# Designing a nanobody against HypA

The target is hydrogenase maturation factor HypA from Desulfovibrionales.

Target sequence: MHELSIAQSLLALIEDEMAKHGKEKLITVKVRHGRLSSVVPEALSMAFEVMTADSRLAGAALVMEETPVLLRCRDCSREFTPDPPTAAFAPCPGCGQELGHTVVSGRELYIEYLELE

Starting nanobody, numbered sequentially along the chain: AVQLQASGGGFVQPGGSLRLSCAASGFTPFIQAMGWFRQAPGKEREFVSAIWIATGETYYADSVKGRFTISRDNSKNTVYLQMNSLRAEDTATYYCAAMLLLPDDDTVKPYWGQGTQVTVSS

Modelled complex:
């Protein structure tokens, strides 16, 4: 995914929420993202800063939190967190199944909250 | 389907170096990570190294830290494993692997290349 495009989409959502609530100042935007979303946090922060520098949103804080990858074994339903990507290649710790783990979490990319004035 | 072409194996003396390559084709925008595993005769396959394709973050088994370096060239959909200071215990068939996650699929799937033999012997 391209971080500039993601930042543009976030800004559009932020502007819509500010307009709905009659707010003029953005203090903070909190974003949750997963490792499997393919977002590079520093690149997204830079894109956000560049795009807000000459706007009423300048100085707003972008806070990002990574959601851990949680997989569920297809065969025995045991949930486990790979650490790091090697567990995506590794067998289920419970039953040894190597094929097809379900992604329970780790693909997220969304605004968790906004602080507005 | 994704196809993985591994190369670069060979016969080398202890202390020597080899560089493995793994080129991916098919579904390459959906590859999340690539890595290397190895299997010696009579032993279970073991993790060697992996890299996240988007971020470049790398991971190594303890047995190879400081000696092996994984890298990527995203323009060629290729990862490399630079193996330095090779030892007899590094002798194994080395397998490239890719972790794939398609947009309409909630399941991660490993895909494996053919092995390339690395033999470290005096």
């Amino acid at each position: 995914m391209h971080e500039l495009s993601i930042a543009q989409s976030l800004l559009a959502l932020i502007e819509d929420e500010m307009a709905k609530h009659g707010k003029e100042k953005l203090i903070t935007v909190k974003v949750r993202h997963g490792r499997l979303s393919s977002v590079v946090p520093e690149a997204l922060s830079m894109a956000f800063e560049v795009m807000t520098a000459d706007s009423r949103l300048a100085g707003a804080a972008l806070v990002m939190e990574e959601t851990p990858v949680l997989l569920r074994c297809r065969d025995c339903s045991r949930e486990f967190t790979p650490d790091p990507p090697t567990a995506a290649f590794a067998p289920c710790p419970g039953c040894g199944q190597e094929l097809g783990h379900t992604v329970v979490s780790g693909r997220e990319l969304y605004i968790e909250y906004l602080e507005l004035e | 389907a994704v196809q993985l072409q591994a190369s670069g194996g060979g016969f080398v003396q202890p202390g020597g170096s080899l560089r493995l390559s793994c080129a991916a084709s098919g579904f390459t925008p959906f590859i999340q990570a690539m890595g290397w595993f190895r299997q010696a005769p009579g032993k279970e396959r073991e993790f060697v190294s992996a890299i996240w394709i988007a971020t470049g973050e790398t991971y190594y088994a303890d047995s190879v830290k400081g000696r092996f370096t994984i890298s990527r060239d995203n323009s060629k959909n290729t990862v490399y494993l630079q193996m330095n200071s090779l030892r007899a215990e590094d002798t194994a068939t080395y397998y490239c692997a890719a972790m794939l996650l398609l947009p309409d699929d909630d399941t991660v799937k490993p895909y494996w290349g053919q092995g390339t033999q690395v033999t470290v012997s005096s």

All structures and binding effects described here are computed predictions, not experimental measurements.

1. The first step combines A33→Q in CDR1 with E57→D in CDR2. Binder A33 has no steady partner, while E57 forms a salt bridge with target R35. Is this variant predicted to improve on the starting nanobody? Yes, and it becomes the parent sequence. Q33 hydrogen-bonds to the backbone of target P85 and A87 and rests against T86. D57 keeps the bridge, binder T55 gains a hydrogen bond to target R35, and binder D106 pairs with target R107. Glutamine's reach to the loop backbone plausibly helps, though neither substitution is tested alone.

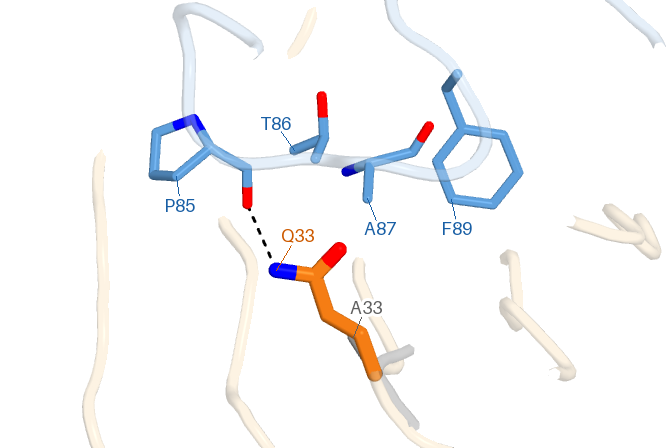
A33→Q beside target P85, T86, A87 and F89, with the old side chain gray, the new one orange and target residues blue. Dashes in these pictures mark polar contacts in a single prediction; the text goes by what most predictions agree on, which may be fewer bonds.

2. In CDR3, binder M99 and V108 both touch target A88, and V108 pairs backbone to backbone with target H101. Do M99→L and V108→I hurt predicted binding? No, it is essentially unchanged, and the parent sequence stays. L99 still meets target A88, while I108 shifts to target L71 and keeps the backbone bond. These similar hydrophobic side chains seem to trade about evenly.

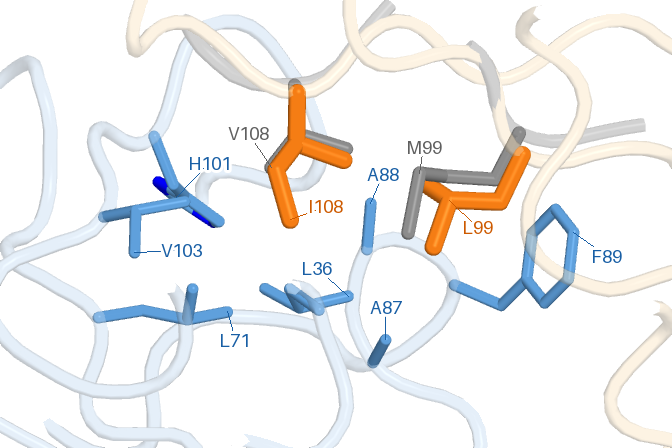
V108→I and M99→L near target L71, A88, F89 and H101.

3. Binder Q33 holds the backbone of target P85 and A87, and D105 has a backbone hydrogen bond with target R107. How do Q33→Y and D105→E look for binding? Poor: predicted binding deteriorates. Y33 lies against target A87 and F89 without glutamine's hydrogen bonds. E105 keeps its bond, but binder D106 loses its salt bridge to target R107. The new packing probably fails to repay these polar losses.

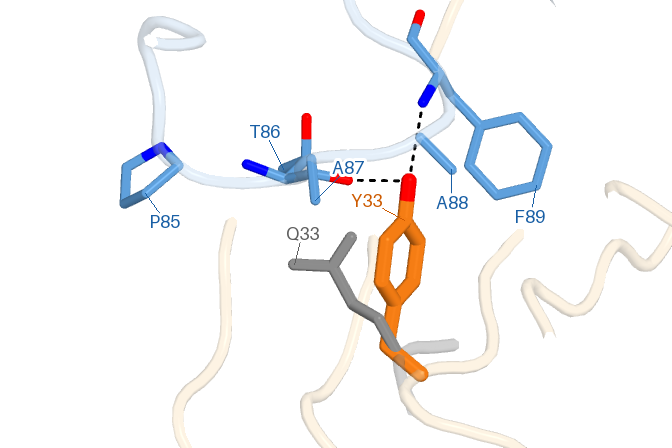
Q33→Y beside the target loop from P85 to F89.

4. Binder M99 rests against target A88. Is the M99→I variant expected to bind more tightly than the parent sequence? No, less tightly. I99 touches target A88 and F89, but binder P110 loses contact with A88. Since leucine is tolerated in step 2, isoleucine's branching next to the backbone may be the awkward feature.

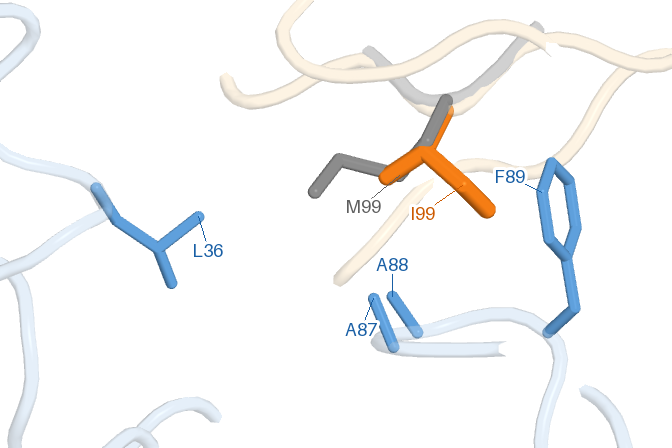
M99→I near target L36, A87, A88 and F89.

5. Q33→V and D105→S replace the binder residues bonded to the target's P85 loop and R107, respectively. Is the pair a predicted improvement? No, it is a setback. V33 touches target P85 and F89, but its side chain cannot donate hydrogen bonds. S105 retains its backbone bond, while binder D106 again loses its salt bridge. The resemblance to step 3 suggests that hydrophobic contact is a poor replacement for glutamine's amide.

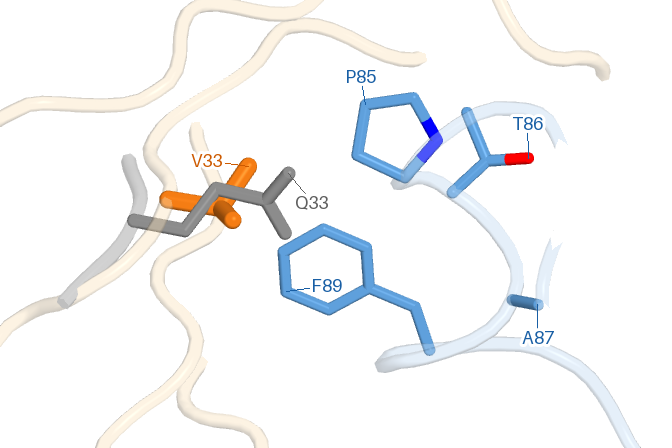
Q33→V beside target P85, T86, A87 and F89.

6. Binder V108 sits against target A88 and pairs with the backbone of target H101. Does V108→K hurt modelled binding? Yes, severely. No reliable binding arrangement emerges, so there are no new contacts to interpret. A likely explanation is the cost of placing a charged side chain in a largely hydrophobic site.

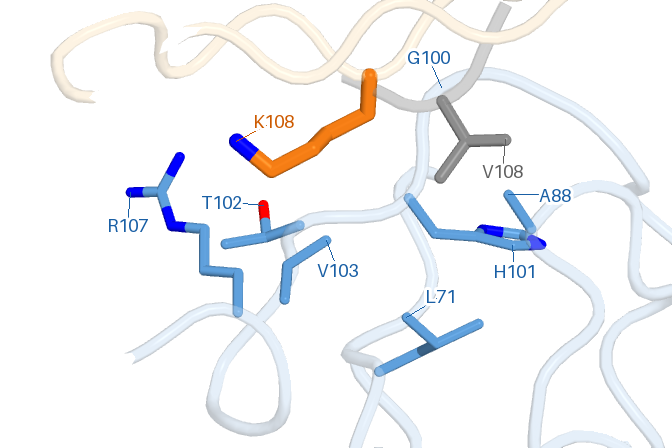
V108→K with target L71, A88, H101 and V103.

7. Binder D57 forms a salt bridge with target R35, and D105 has its backbone bond to target R107. What is the outlook for D57→S with D105→I? Very poor: predicted binding falls sharply, and the nanobody cannot be placed with confidence. Removing acidic groups near target arginines may spoil the charge match, but the blame cannot be divided between the substitutions.

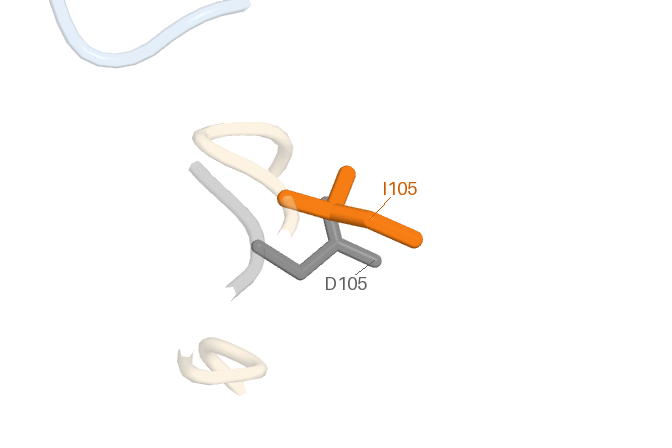
D105→I, with no target residue close enough to be drawn.

8. Binder A54 in CDR2 touches target S38, and L102 in CDR3 makes a backbone hydrogen bond with target R107. Do A54→V and L102→I give tighter predicted binding? No, weaker. V54 still touches target S38, but binder Q32 loses its hydrogen bond to that serine, and I102 only grazes target R107. Either branched side chain could be disturbing the local geometry.

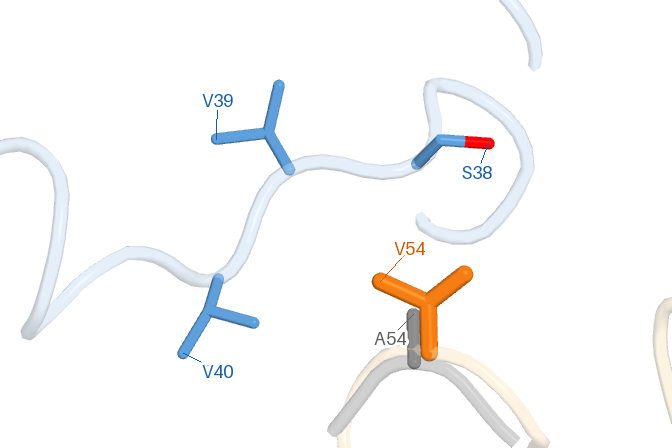
A54→V beside target S38, V39 and V40.

9. Q33→G removes the side chain bonded to target P85 and A87, while A54→V enlarges the one beside target S38. Is this predicted to improve on the parent sequence? No, it is far worse. G33 has no steady contact, V54 stays against target S38, and binder T55 loses its bond to target R35. Step 8 also contains V54 and suffers less, which points toward the missing glutamine as an important cost.

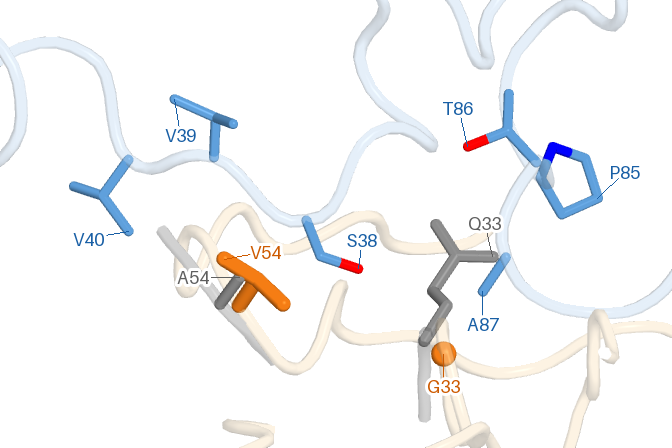
Q33→G and A54→V with target S38 to V40 and P85 to A87.

10. Binder Q32 in CDR1 leans on target L36 and hydrogen-bonds to target S38. Does Q32→K hurt predicted binding? No, it helps, and K32 enters the parent sequence. Lysine preserves both interactions and adds a hydrogen bond to the backbone of target L36. Its long, flexible chain probably lets the amino group reach the carbonyl without giving up packing.

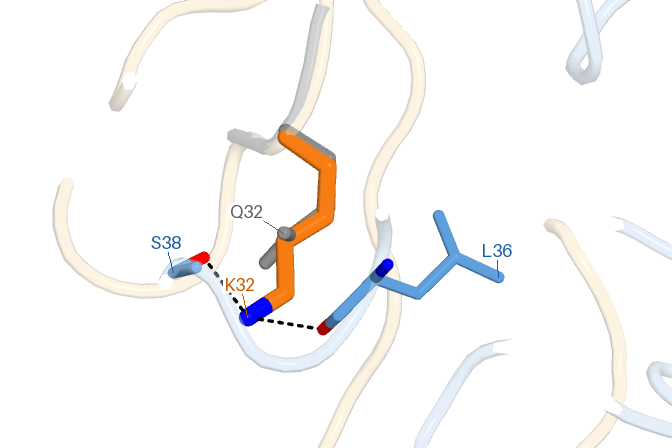
Q32→K beside target L36 and S38.

11. In the new parent sequence, binder M99 touches target A87 and V108 pairs with the backbone of target H101. How do M99→A and V108→L look for binding? Promising: predicted binding improves, and both are carried forward. L108 keeps the backbone bond and reaches target L36, A87 and A88. Binder A99 and Q33 now meet target F89, although binder D106 loses its salt bridge. Shrinking one side chain may make room for the other, but the credit belongs to the pair.

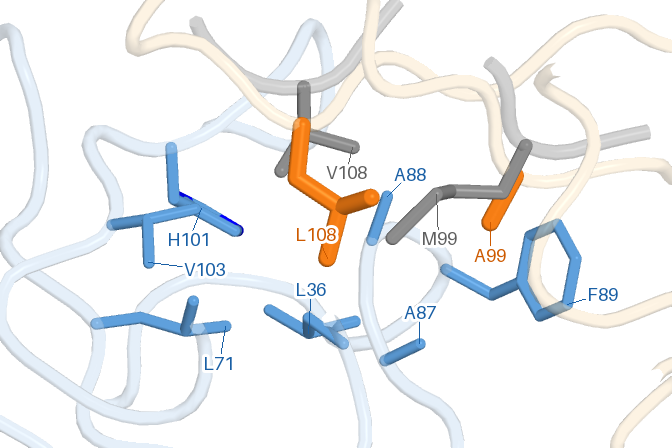
V108→L and M99→A near target L36, A87, A88, F89 and H101.

12. Binder L102 has a backbone bond with target R107, while K109 only brushes target A88, L99 and G100. With L102→R and K109→R, is the nanobody expected to bind more tightly? No, about as tightly, so neither is kept. R102 preserves the bond, which plausibly depends little on this side-chain exchange. R109 approaches the like charge of target R74, perhaps offsetting a new contact between binder T107 and target H101.

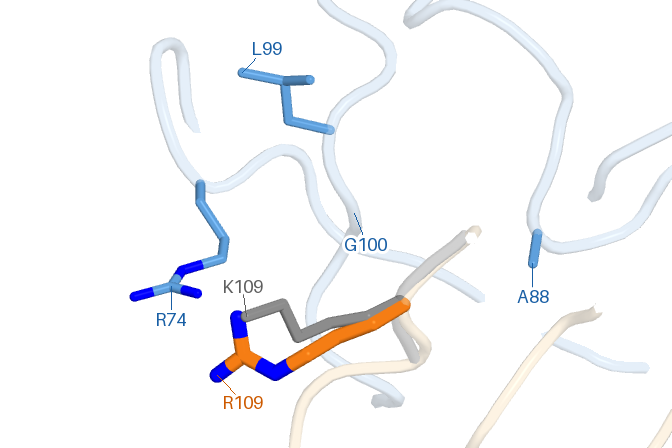
K109→R near target R74, A88, L99 and G100.

13. Binder M34 in CDR1 hardly reaches target F89, and A54 rests on target S38. Are M34→F and A54→R a predicted improvement? No, the design loses ground. F34 remains peripheral, whereas R54 hydrogen-bonds to target H33 and the backbone of target R35 and V39, and forms a salt bridge with target E66. Binder T55 loses its bond to target R35. The added contacts do not explain the decline; burying arginine or crowding the nanobody's core with phenylalanine may be costly.

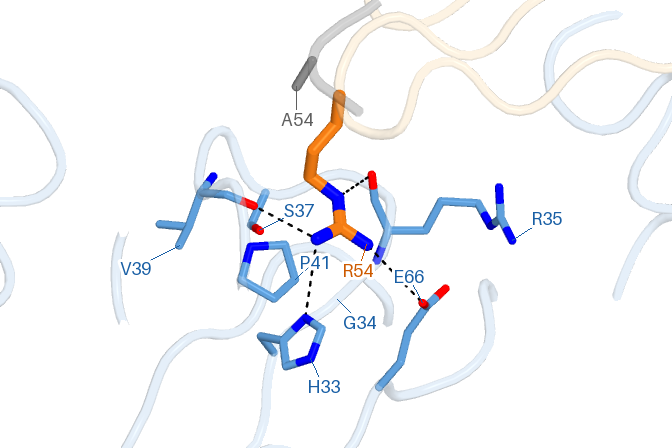
A54→R among target H33, R35, V39, P41 and E66.

14. Binder Y59 in CDR2 lies against target P85, and P103 in CDR3 just skims target R107. Do Y59→S and P103→E harm computed binding? Yes, greatly. S59 still touches target P85 and E103 gains a backbone bond with target R107, but binder Q33 loses target F89 and binder L108 loses target L36. Losing either tyrosine's broad surface or proline's restraint on the loop could be responsible.

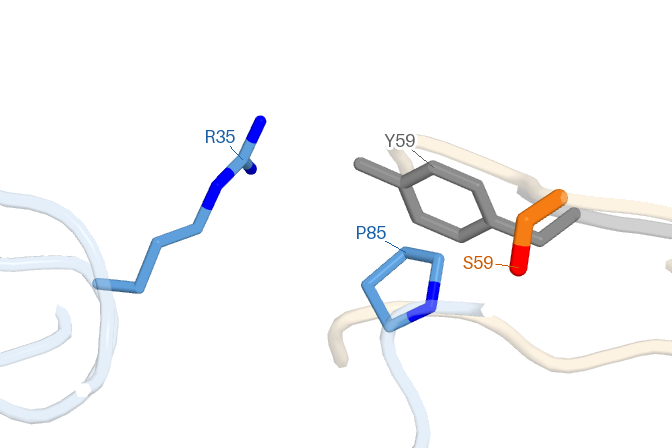
Y59→S near target R35 and P85.

15. Binder K109 makes only glancing contact with target A88, L99 and G100. How does K109→G look for binding? Unfavorable, with weaker binding predicted. G109 scarcely meets target A88. Binder D106 loses target T102, although it and binder P103 gain bonds to target R107. These contacts offer no clear explanation, but glycine may make CDR3 too flexible beside L108.

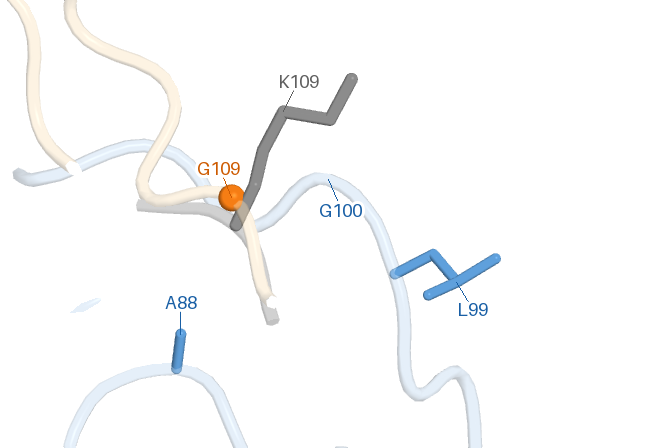
K109→G near target A88, L99 and G100.

16. Binder Y59 touches target P85, and L108 nestles among target L36, A87 and A88. Do Y59→W and L108→F tighten predicted binding? No, it becomes much weaker. W59 moves to target P84, and F108 trades target A87 for V103 while retaining the backbone pairing. Binder Q33 gains hydrogen bonds, but binder K32 and P110 lose their packing against target L36 and F89, respectively. One or both larger rings may distort the fit.

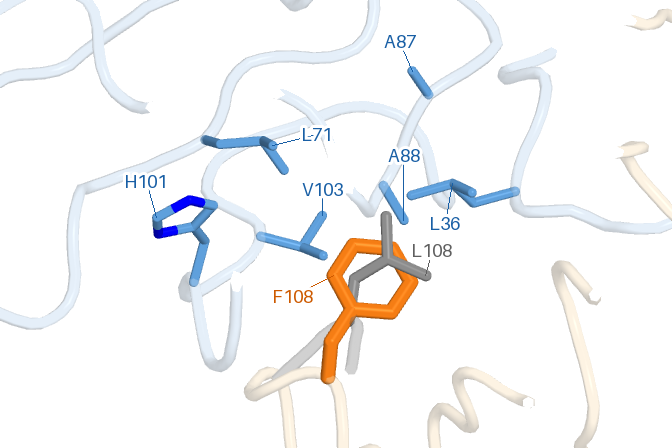
L108→F among target L36, A87, A88, H101 and V103.

17. Binder T107 rests on target G100, next to L108 and its contacts with target L36, A87 and A88. Are T107→L and L108→I predicted to improve on the parent sequence? No, the two designs are roughly equal, and the parent sequence stands. L107 adds target R74 and H101, and I108 adds target V103, while binder W112 loses target F89. Gains and losses apparently balance.

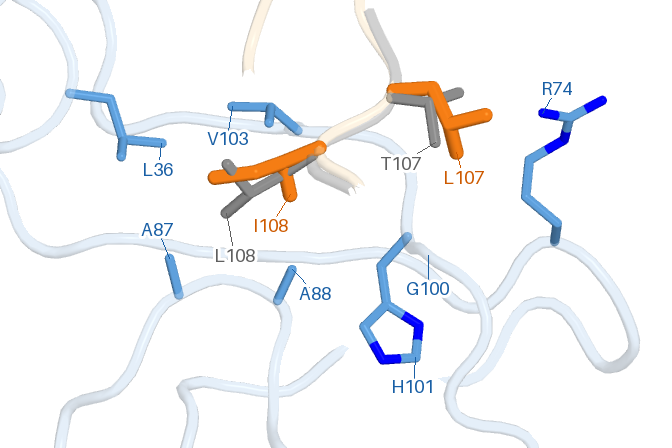
L108→I and T107→L near target L36, R74, G100, H101 and V103.

18. Binder D57 pairs its negative charge with target R35. Does D57→A hurt predicted binding? Yes, it does. Alanine hardly reaches the arginine, and the salt bridge disappears. With no other substitution involved, this is good reason to infer that the charge pair contributes.

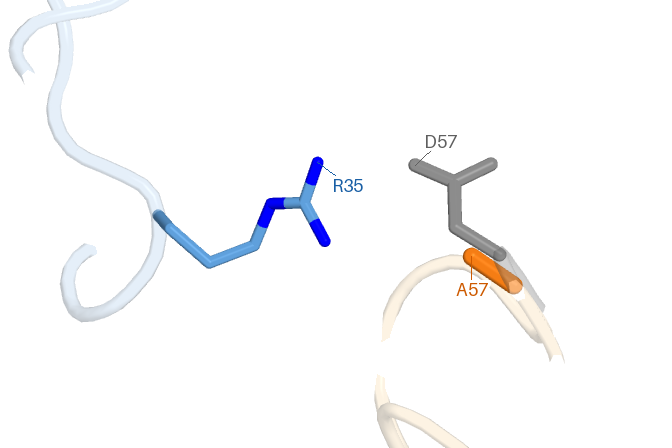
D57→A beside target R35.

19. Binder K32 hydrogen-bonds to target L36 and S38, and A97 at the base of CDR3 touches target F89. How do K32→R and A97→F look for binding? Very poor, with a large predicted loss. R32 keeps the bond to target L36 but loses the one to S38. F97 and binder R45 contact target F89, while binder Q33 and A99 lose it. The bulky ring may displace its neighbors, though the lost serine bond could also matter.

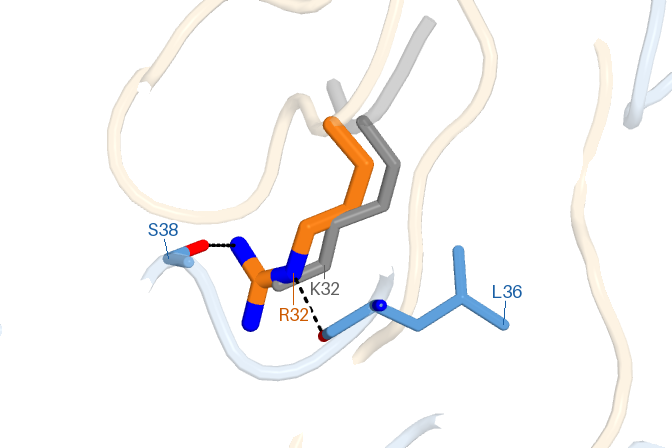
K32→R beside target L36 and S38.

The best design is the one from step 11, carrying Q32→K, A33→Q, E57→D, M99→A and V108→L. It is predicted to bind far better than the starting nanobody, and its interface is modelled with confidence.

Final sequence: AVQLQASGGGFVQPGGSLRLSCAASGFTPFIKQMGWFRQAPGKEREFVSAIWIATGDTYYADSVKGRFTISRDNSKNTVYLQMNSLRAEDTATYYCAAALLLPDDDTLKPYWGQGTQVTVSS

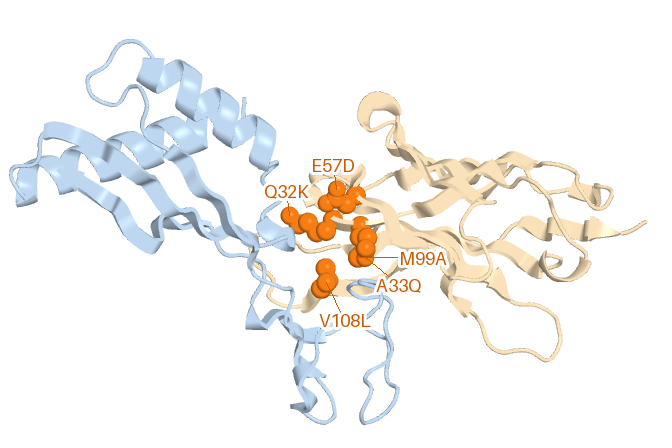
The whole final complex, with the target pale blue, the binder pale orange and side chains that differ from the start as orange spheres.

Against HypA, the predictions favor long hydrogen-bond donors in CDR1: lysine at binder position 32 for target L36 and S38, and glutamine at 33 for the backbone of target P85 and A87. They also favor an acidic residue at 57, facing target R35 alongside binder T55.

In CDR3, they favor backbone pairing of binder 106 and 108 with target V103 and H101, and backbone bonds between binder 102 and 105 and target R107. Position 108 suits a medium aliphatic side chain, such as leucine combined with alanine at 99. Small residues at 97 and 99 appear to leave room for target F89 among binder F37, P110 and W112.

Single substitutions argue against lysine at 108, isoleucine at 99, glycine at 109 and alanine at 57. Paired substitutions argue, less decisively, against enlarging A54, placing aromatic rings at 97 or 108, and replacing Q33, Y59 or P103. Extra contacts alone are a poor guide, especially when they come at the expense of existing hydrogen bonds or packing.